Fitting a minibinder to mosquito cryptochrome-1

A protein surface that mixes greasy side chains with charges and exposed backbone poses a chemical problem. A partner gains by covering the nonpolar parts, but pays for every polar group it takes away from water. Our site is such a surface, on the photolyase/cryptochrome alpha/beta domain of cryptochrome-1 from Anopheles gambiae.

Here is the target: INNILWFRHGLRLHDNPSLLEALKSDCVNQSSEAVKLFPIFIFDGESAGTRIVGYNRMKFLLESLADLDRQFRDLGGQLLVFRGDSVTVLRRLFEELNIKKLCYEQDCEPIWKERDDAVAKLCRTMDVRCVENVSHTL

And here is the starting binder, 64 residues long: SREIYKEYEKRKNKLISSVPKKMHRRVIAYYTAAMEFVEGNDVTEEETQDLFDIVDKMFAPYIQ

Co-folded model of the target and the binder:
Amino acid sequence: INNILWFRHGLRLHDNPSLLEALKSDCVNQSSEAVKLFPIFIFDGESAGTRIVGYNRMKFLLESLADLDRQFRDLGGQLLVFRGDSVTVLRRLFEELNIKKLCYEQDCEPIWKERDDAVAKLCRTMDVRCVENVSHTL
Amino acid sequence: SREIYKEYEKRKNKLISSVPKKMHRRVIAYYTAAMEFVEGNDVTEEETQDLFDIVDKMFAPYIQ
Repeated sequence: INNILWFRHGLRLHDNPSLLEALKSDCVNQSSEAVKLFPIFIFDGESAGTRIVGYNRMKFLLESLADLDRQFRDLGGQLLVFRGDSVTVLRRLFEELNIKKLCYEQDCEPIWKERDDAVAKLCRTMDVRCVENVSHTL
Repeated sequence: SREIYKEYEKRKNKLISSVPKKMHRRVIAYYTAAMEFVEGNDVTEEETQDLFDIVDKMFAPYIQ
């Protein structure tokens, strides 16, 4: 079973409910196949979806992605990184990898609502379970 | 300006030739994102070089 963990913010492994959700098998009717996790980040042309306002913020983003990739490598995986419109990238991944579930942490800022609504609609259209988790950390 | 575009292309292509094919899309993604940021913001030449250095360092484990 192939599941995507879509990082937008919260570039961390600890205290990550979306990671825990992405590692779950969803249905007792399916085979007991292991879950294969595809952790991804997408550069979407809006300064990686973070509205970066200067060099220090971009530097921090790149360093965070490097650190996240190292953490995945330590676990035998890797962070997959793409560039393009988020819906377009996700559609291609759903088709090519037969993705069953997309997990991500809620992004509360209004500027991302249209993107996230479009992604949820894509998931319904392609029969991919879309799970949006809320972080309770301060 | 036009000189920074030449530096970007040179560094990107050098890194691409230094890593396995499976990494090429990621190199392009990171370098393109860095260059788009540089084009869309007030970033000095020194800051631009630092961003490219960070990208290069990310791929150090993959250098063949």

The binder meets the target with its second and third helices. We compare each variant with the baseline, meaning the best design so far. All structures and outcomes are computed predictions, with no experiment to confirm them.

We begin in the binder's second helix with E36D, and predicted binding is reduced. Aspartate keeps the salt bridge to target R83, but is one carbon shorter than glutamate. Meanwhile, binder Y30 loses contact with target F43 and L62. Perhaps reaching the arginine with a shorter arm costs the helix some packing.

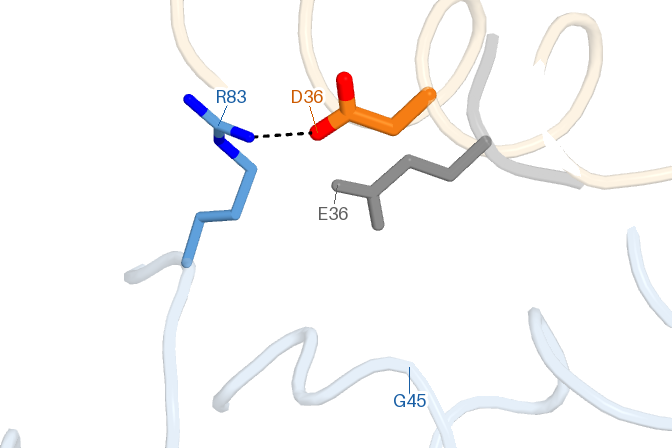
E36D is shown near target G45 and R83, with the old side chain gray, the new one orange and target residues blue. In every panel, a dashed line is a polar contact in that particular model; the text follows the consensus of the predictions, so the two can differ.

A29W, on the same helix, ranks lower. The alanine rests against target F82, whereas tryptophan spreads across V81, F82 and R83. Binder E36 also ends up near a like charge, target E46. The likely reading is that the helix sits too close to this strand to take a large ring comfortably.

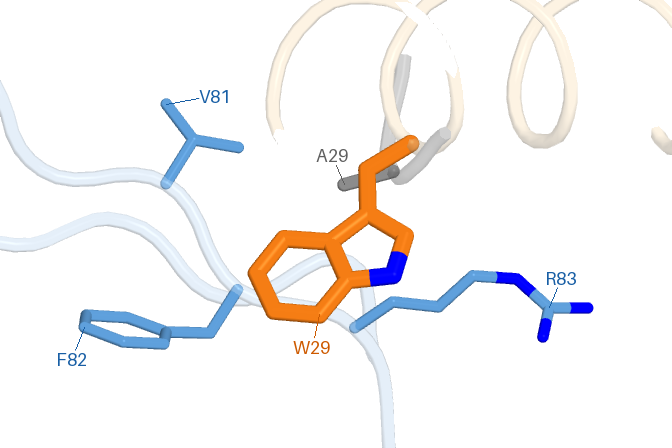
A29W is shown with target V81, F82 and R83.

With M23L, predicted binding is unchanged. Methionine and leucine both just graze target Q78, so exchanging one nonpolar side chain for another at this edge probably has little to act on. We keep methionine.

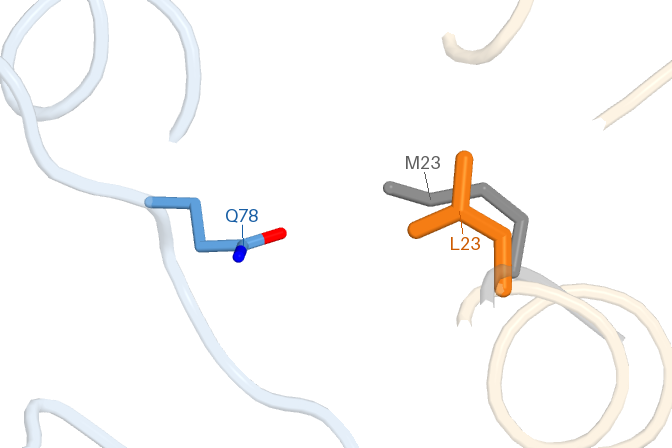
M23L appears beside target Q78.

In the third helix, M58Y is predicted to destabilize the complex. The binder's methionine lies against target A66. Tyrosine keeps that contact and adds a hydrogen bond to target D69, but the bond may not repay the cost of fitting a rigid ring between two helices.

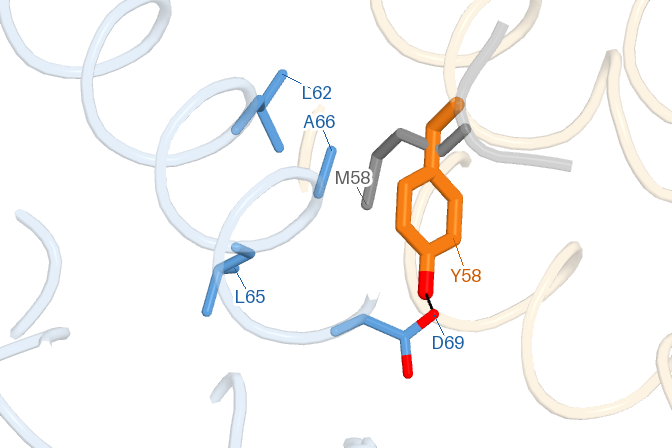
M58Y is drawn with target L62, L65, A66 and D69.

Y62Q ranks about level with the baseline and is not adopted. Tyrosine hydrogen-bonds to target D69 and R73, while glutamine scarcely reaches R73. Those bonds seem to contribute little overall, perhaps because water can replace them.

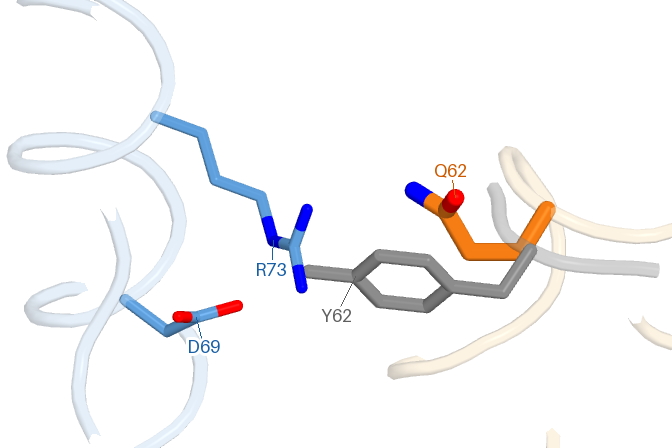
Y62Q is shown with target D69 and R73.

D50W leaves the modelled interaction about as strong as before. Aspartate both touches and hydrogen-bonds to target Y55, and tryptophan keeps only the packing. A broad ring may compensate for the lost bond, but the aspartate stays.

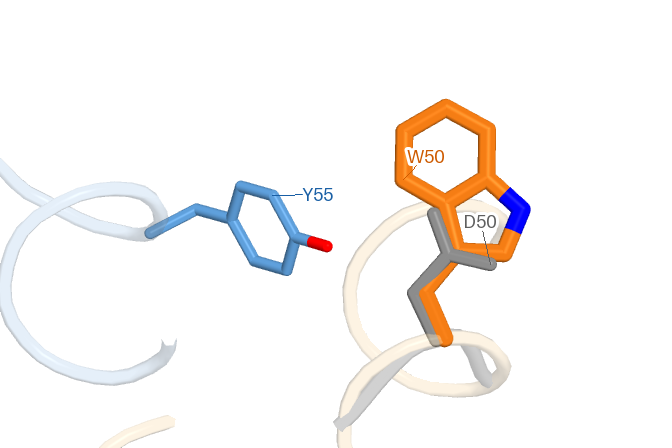
D50W appears next to target Y55.

Back in the second helix, F37W makes no real difference to predicted binding. Phenylalanine contacts target I52, G54, Y55 and M58. Tryptophan reaches F43, L61 and L62 and hydrogen-bonds to the target backbone at S47 and A48, while leaving G54 and Y55. The more extensive contacts bring no net benefit, and we retain phenylalanine.

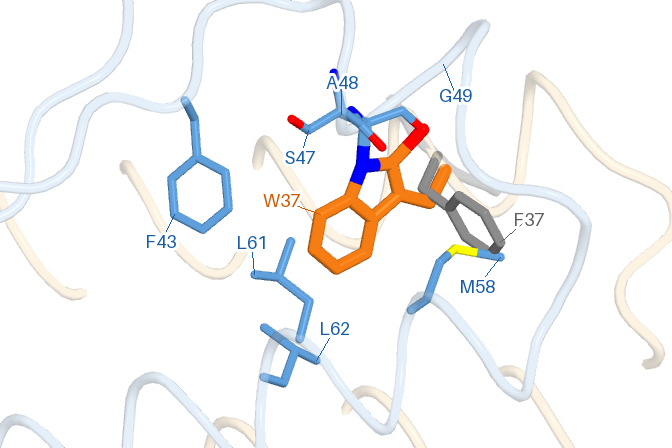
F37W is shown among target F43, S47, A48, G49, M58, L61 and L62.

For R26L, predicted binding is unchanged. Arginine forms a salt bridge with target D69 and hydrogen bonds to Q78 and the L79 backbone. Leucine retains only the contact with target V81. The polar network may barely repay the cost of shedding water. Arginine remains in the baseline.

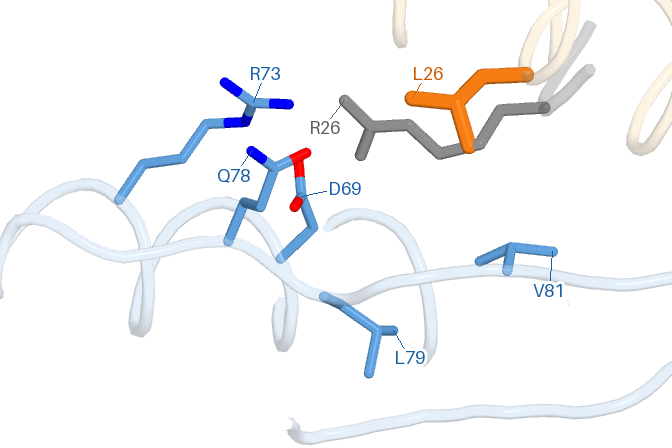
R26L is drawn with target D69, R73, Q78, L79 and V81.

With N41L, in the loop between the binder's contact helices, the modelled interaction gets weaker. Asparagine only brushes target I52 and V53, whereas leucine lies against R51 and G54. These contacts don't explain the loss, though asparagine can adopt turn conformations that leucine finds difficult.

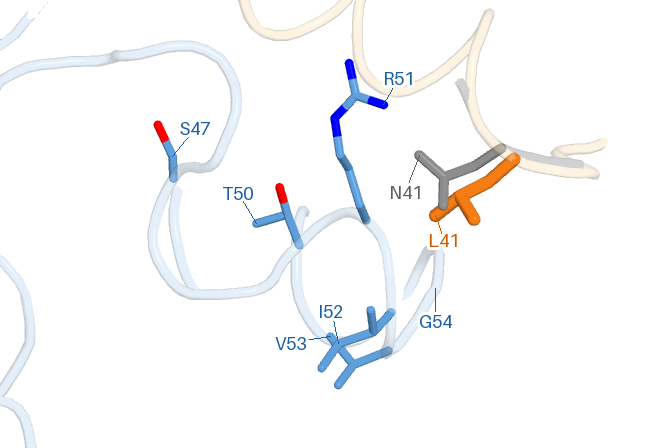
N41L is shown beside target S47 and the stretch from T50 to G54.

A33S improves predicted binding and becomes the baseline. Alanine and serine both sit against target F43, and binder L51 gains a contact with target L62. No new hydrogen bond to the target appears for the hydroxyl, so the cause of the gain is unclear.

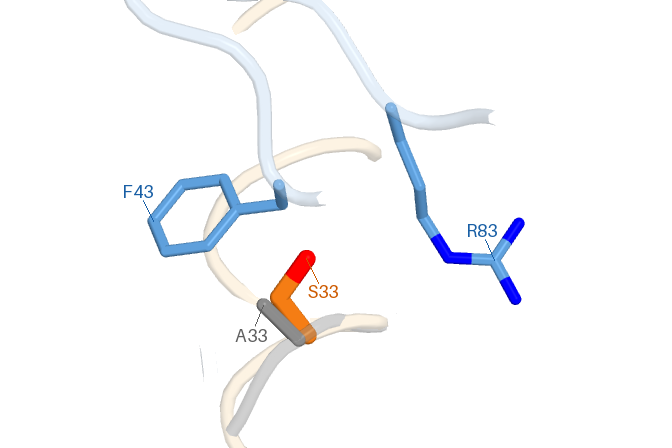
A33S appears with target F43 and R83.

D50E ranks about the same as this baseline and is set aside. Glutamate preserves the hydrogen bond and packing with target Y55, but lacks the salt bridge that aspartate now makes to target K59. That charge pair appears dispensable.

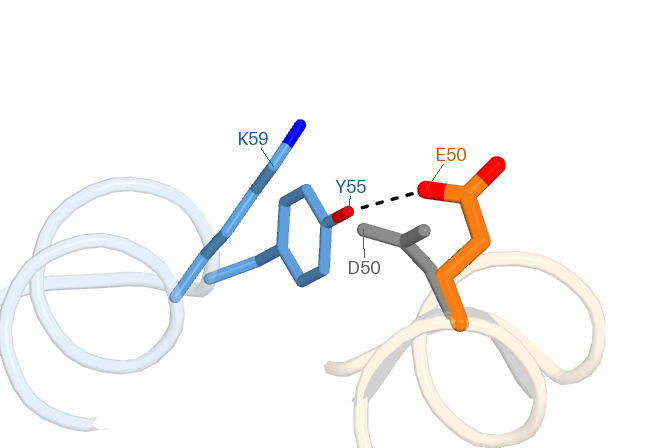
D50E is shown with target Y55 and K59.

M58L is predicted to stabilize the complex slightly, and we carry it forward. Leucine covers target A66 as methionine does, although binder R26 loses its salt bridge to target D69. Set beside the tyrosine variant, this suggests a preference for a compact aliphatic side chain. Leucine also has less flexibility to lose than methionine.

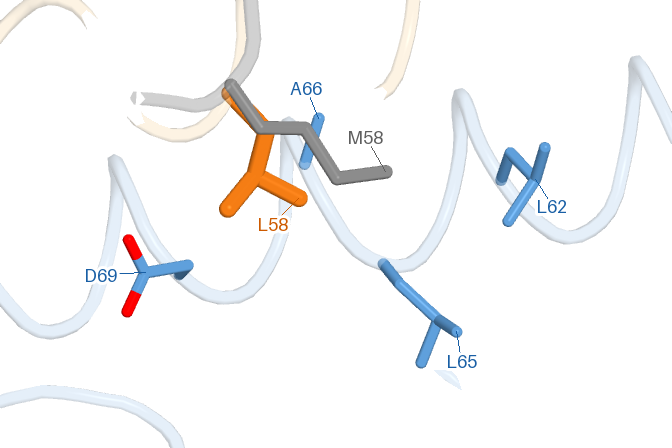
M58L is drawn against target L62, L65, A66 and D69.

F37N reduces predicted binding. In this baseline, phenylalanine touches target T50, G54, Y55 and M58. Asparagine gives up Y55 and adds hydrogen bonds to the backbone of T50 and G54, while binder Y30 loses target L65. A polar amide seems a poor replacement for nonpolar cover near target M58, even when it finds partners.

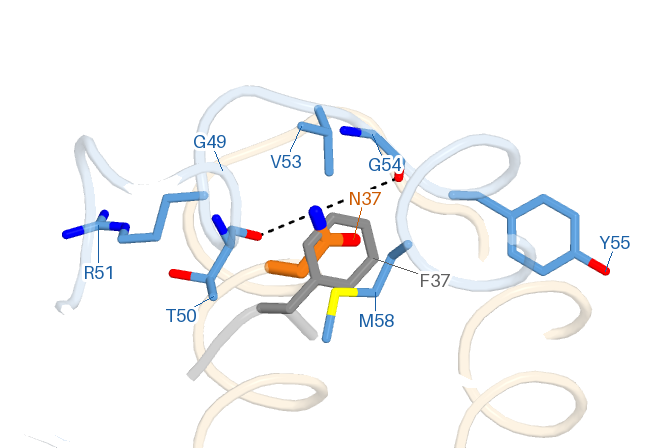
F37N is shown with target residues including T50, G54, Y55 and M58.

At the same position, F37V ranks slightly higher and joins the baseline. Valine keeps contact with target G54 and M58 and picks up V53. Around it, binder N41 hydrogen-bonds to the target's V53 backbone, binder V43 meets target Y55, and binder V55 meets target L62. Taking the four side chains tried here together, nonpolar character seems to matter more than size, and valine may let its neighbors settle closer.

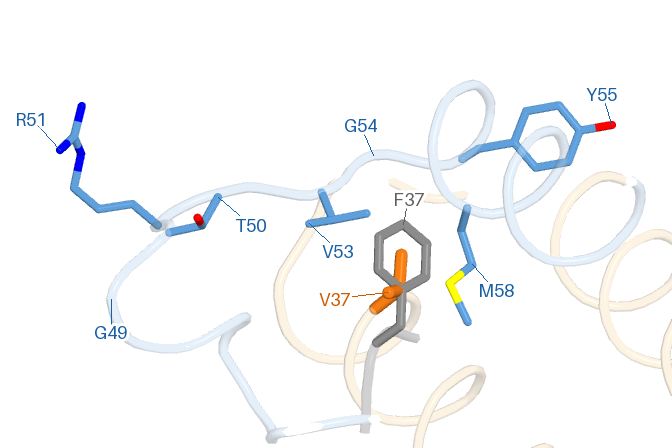
F37V is shown with target residues including V53, G54, Y55 and M58.

With R25E, the modelled interaction gets slightly stronger, and the edit is kept. Both side chains lean on target F82, but glutamate adds a salt bridge to target R92. Offering an acid to that arginine in place of another positive charge plausibly accounts for the gain.

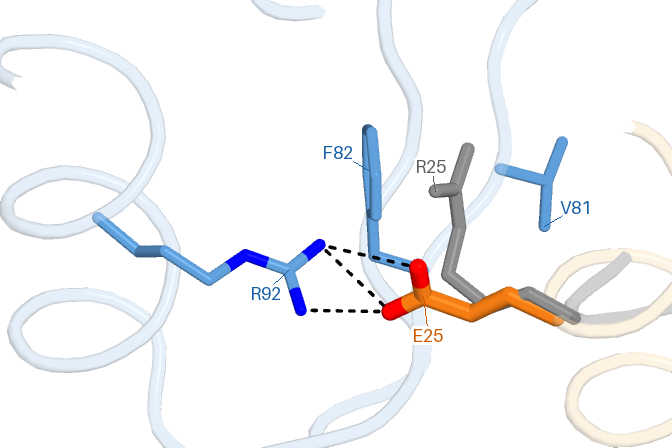
R25E appears with target V81, F82 and R92.

Near the binder's C terminus, P61Y leaves predicted binding unchanged. Either ring rests against target R73, and with the edit, binder Y62 loses its hydrogen bond to that arginine. This edge seems tolerant, and proline stays.

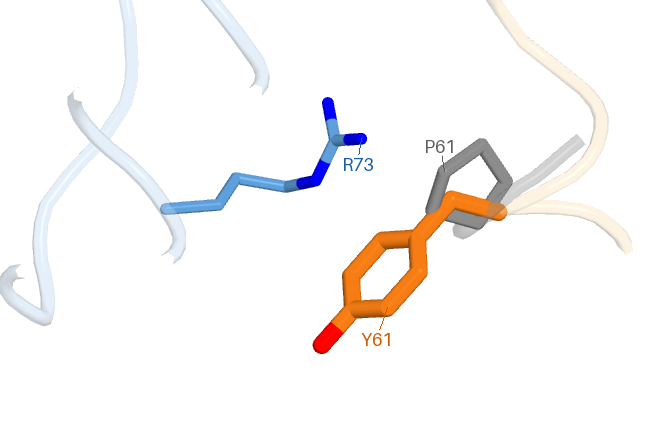
P61Y is drawn beside target R73.

S33A ranks about even with the baseline, so serine remains. Both residues touch target F43. Undoing the earlier gain thus has no clear cost, which suggests that serine's advantage depends on the surrounding sequence, now different at three positions.

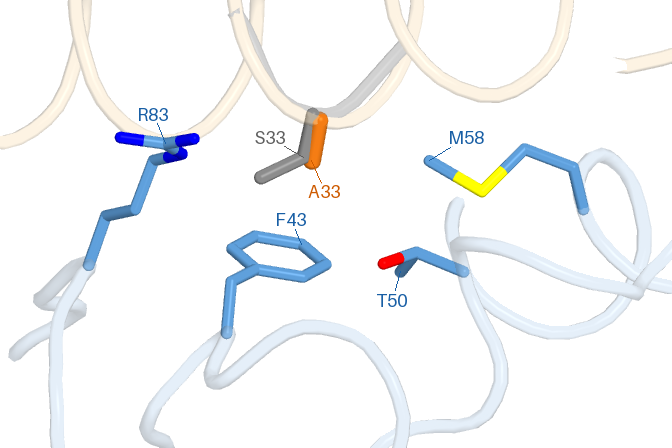
S33A is shown with target F43, T50, M58 and R83.

L51I has no appreciable effect on predicted binding and is not kept. Leucine spans target Y55, M58, K59 and L62, while isoleucine reaches only the first two. Nonpolar cover over Y55 and M58 may be enough here.

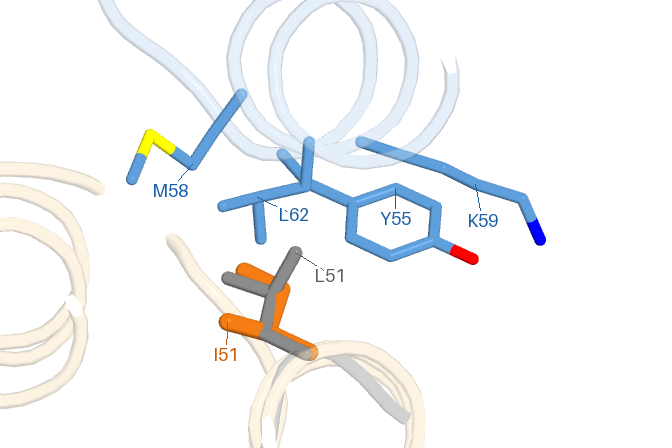
L51I appears with target Y55, M58, K59 and L62.

The best design overall carries R25E/A33S/F37V/M58L. It ranks far higher than the start, and its interface is predicted with confidence.

Its sequence is: SREIYKEYEKRKNKLISSVPKKMHERVIAYYTSAMEVVEGNDVTEEETQDLFDIVDKLFAPYIQ

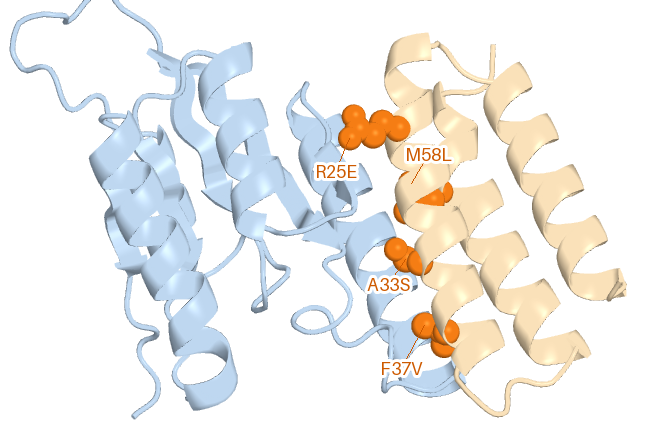
The whole final complex is shown with the target pale blue, the binder pale orange and the side chains that differ from the start as orange spheres.

So what does this target want from a binder? The predictions favor two helices that cover its nonpolar patch with well-fitted side chains. Binder Y30 lies over target F43, L62, L65 and V81, although no variant tests replacing it. Binder L51, I54 and V55 line the target helix bearing Y55, M58 and L62, and isoleucine serves about equally well at 51. Binder position 37 does best when nonpolar, with valine slightly ahead of phenylalanine, and position 58 slightly favors leucine over methionine. Small residues suit binder positions 29 and 33, with alanine at the first and serine or alanine at the second.

Around that core, the predictions favor glutamates at binder positions 25 and 36, paired with target R92 and R83. Binder positions 23, 26, 50, 61 and 62 tolerate the replacements tried. The edits to avoid in the binder are large rings at 29 or 58, a shorter acid at 36, asparagine at 37 and leucine in the loop at 41. In these models, an extra hydrogen bond or a broader contact does not by itself make a better design.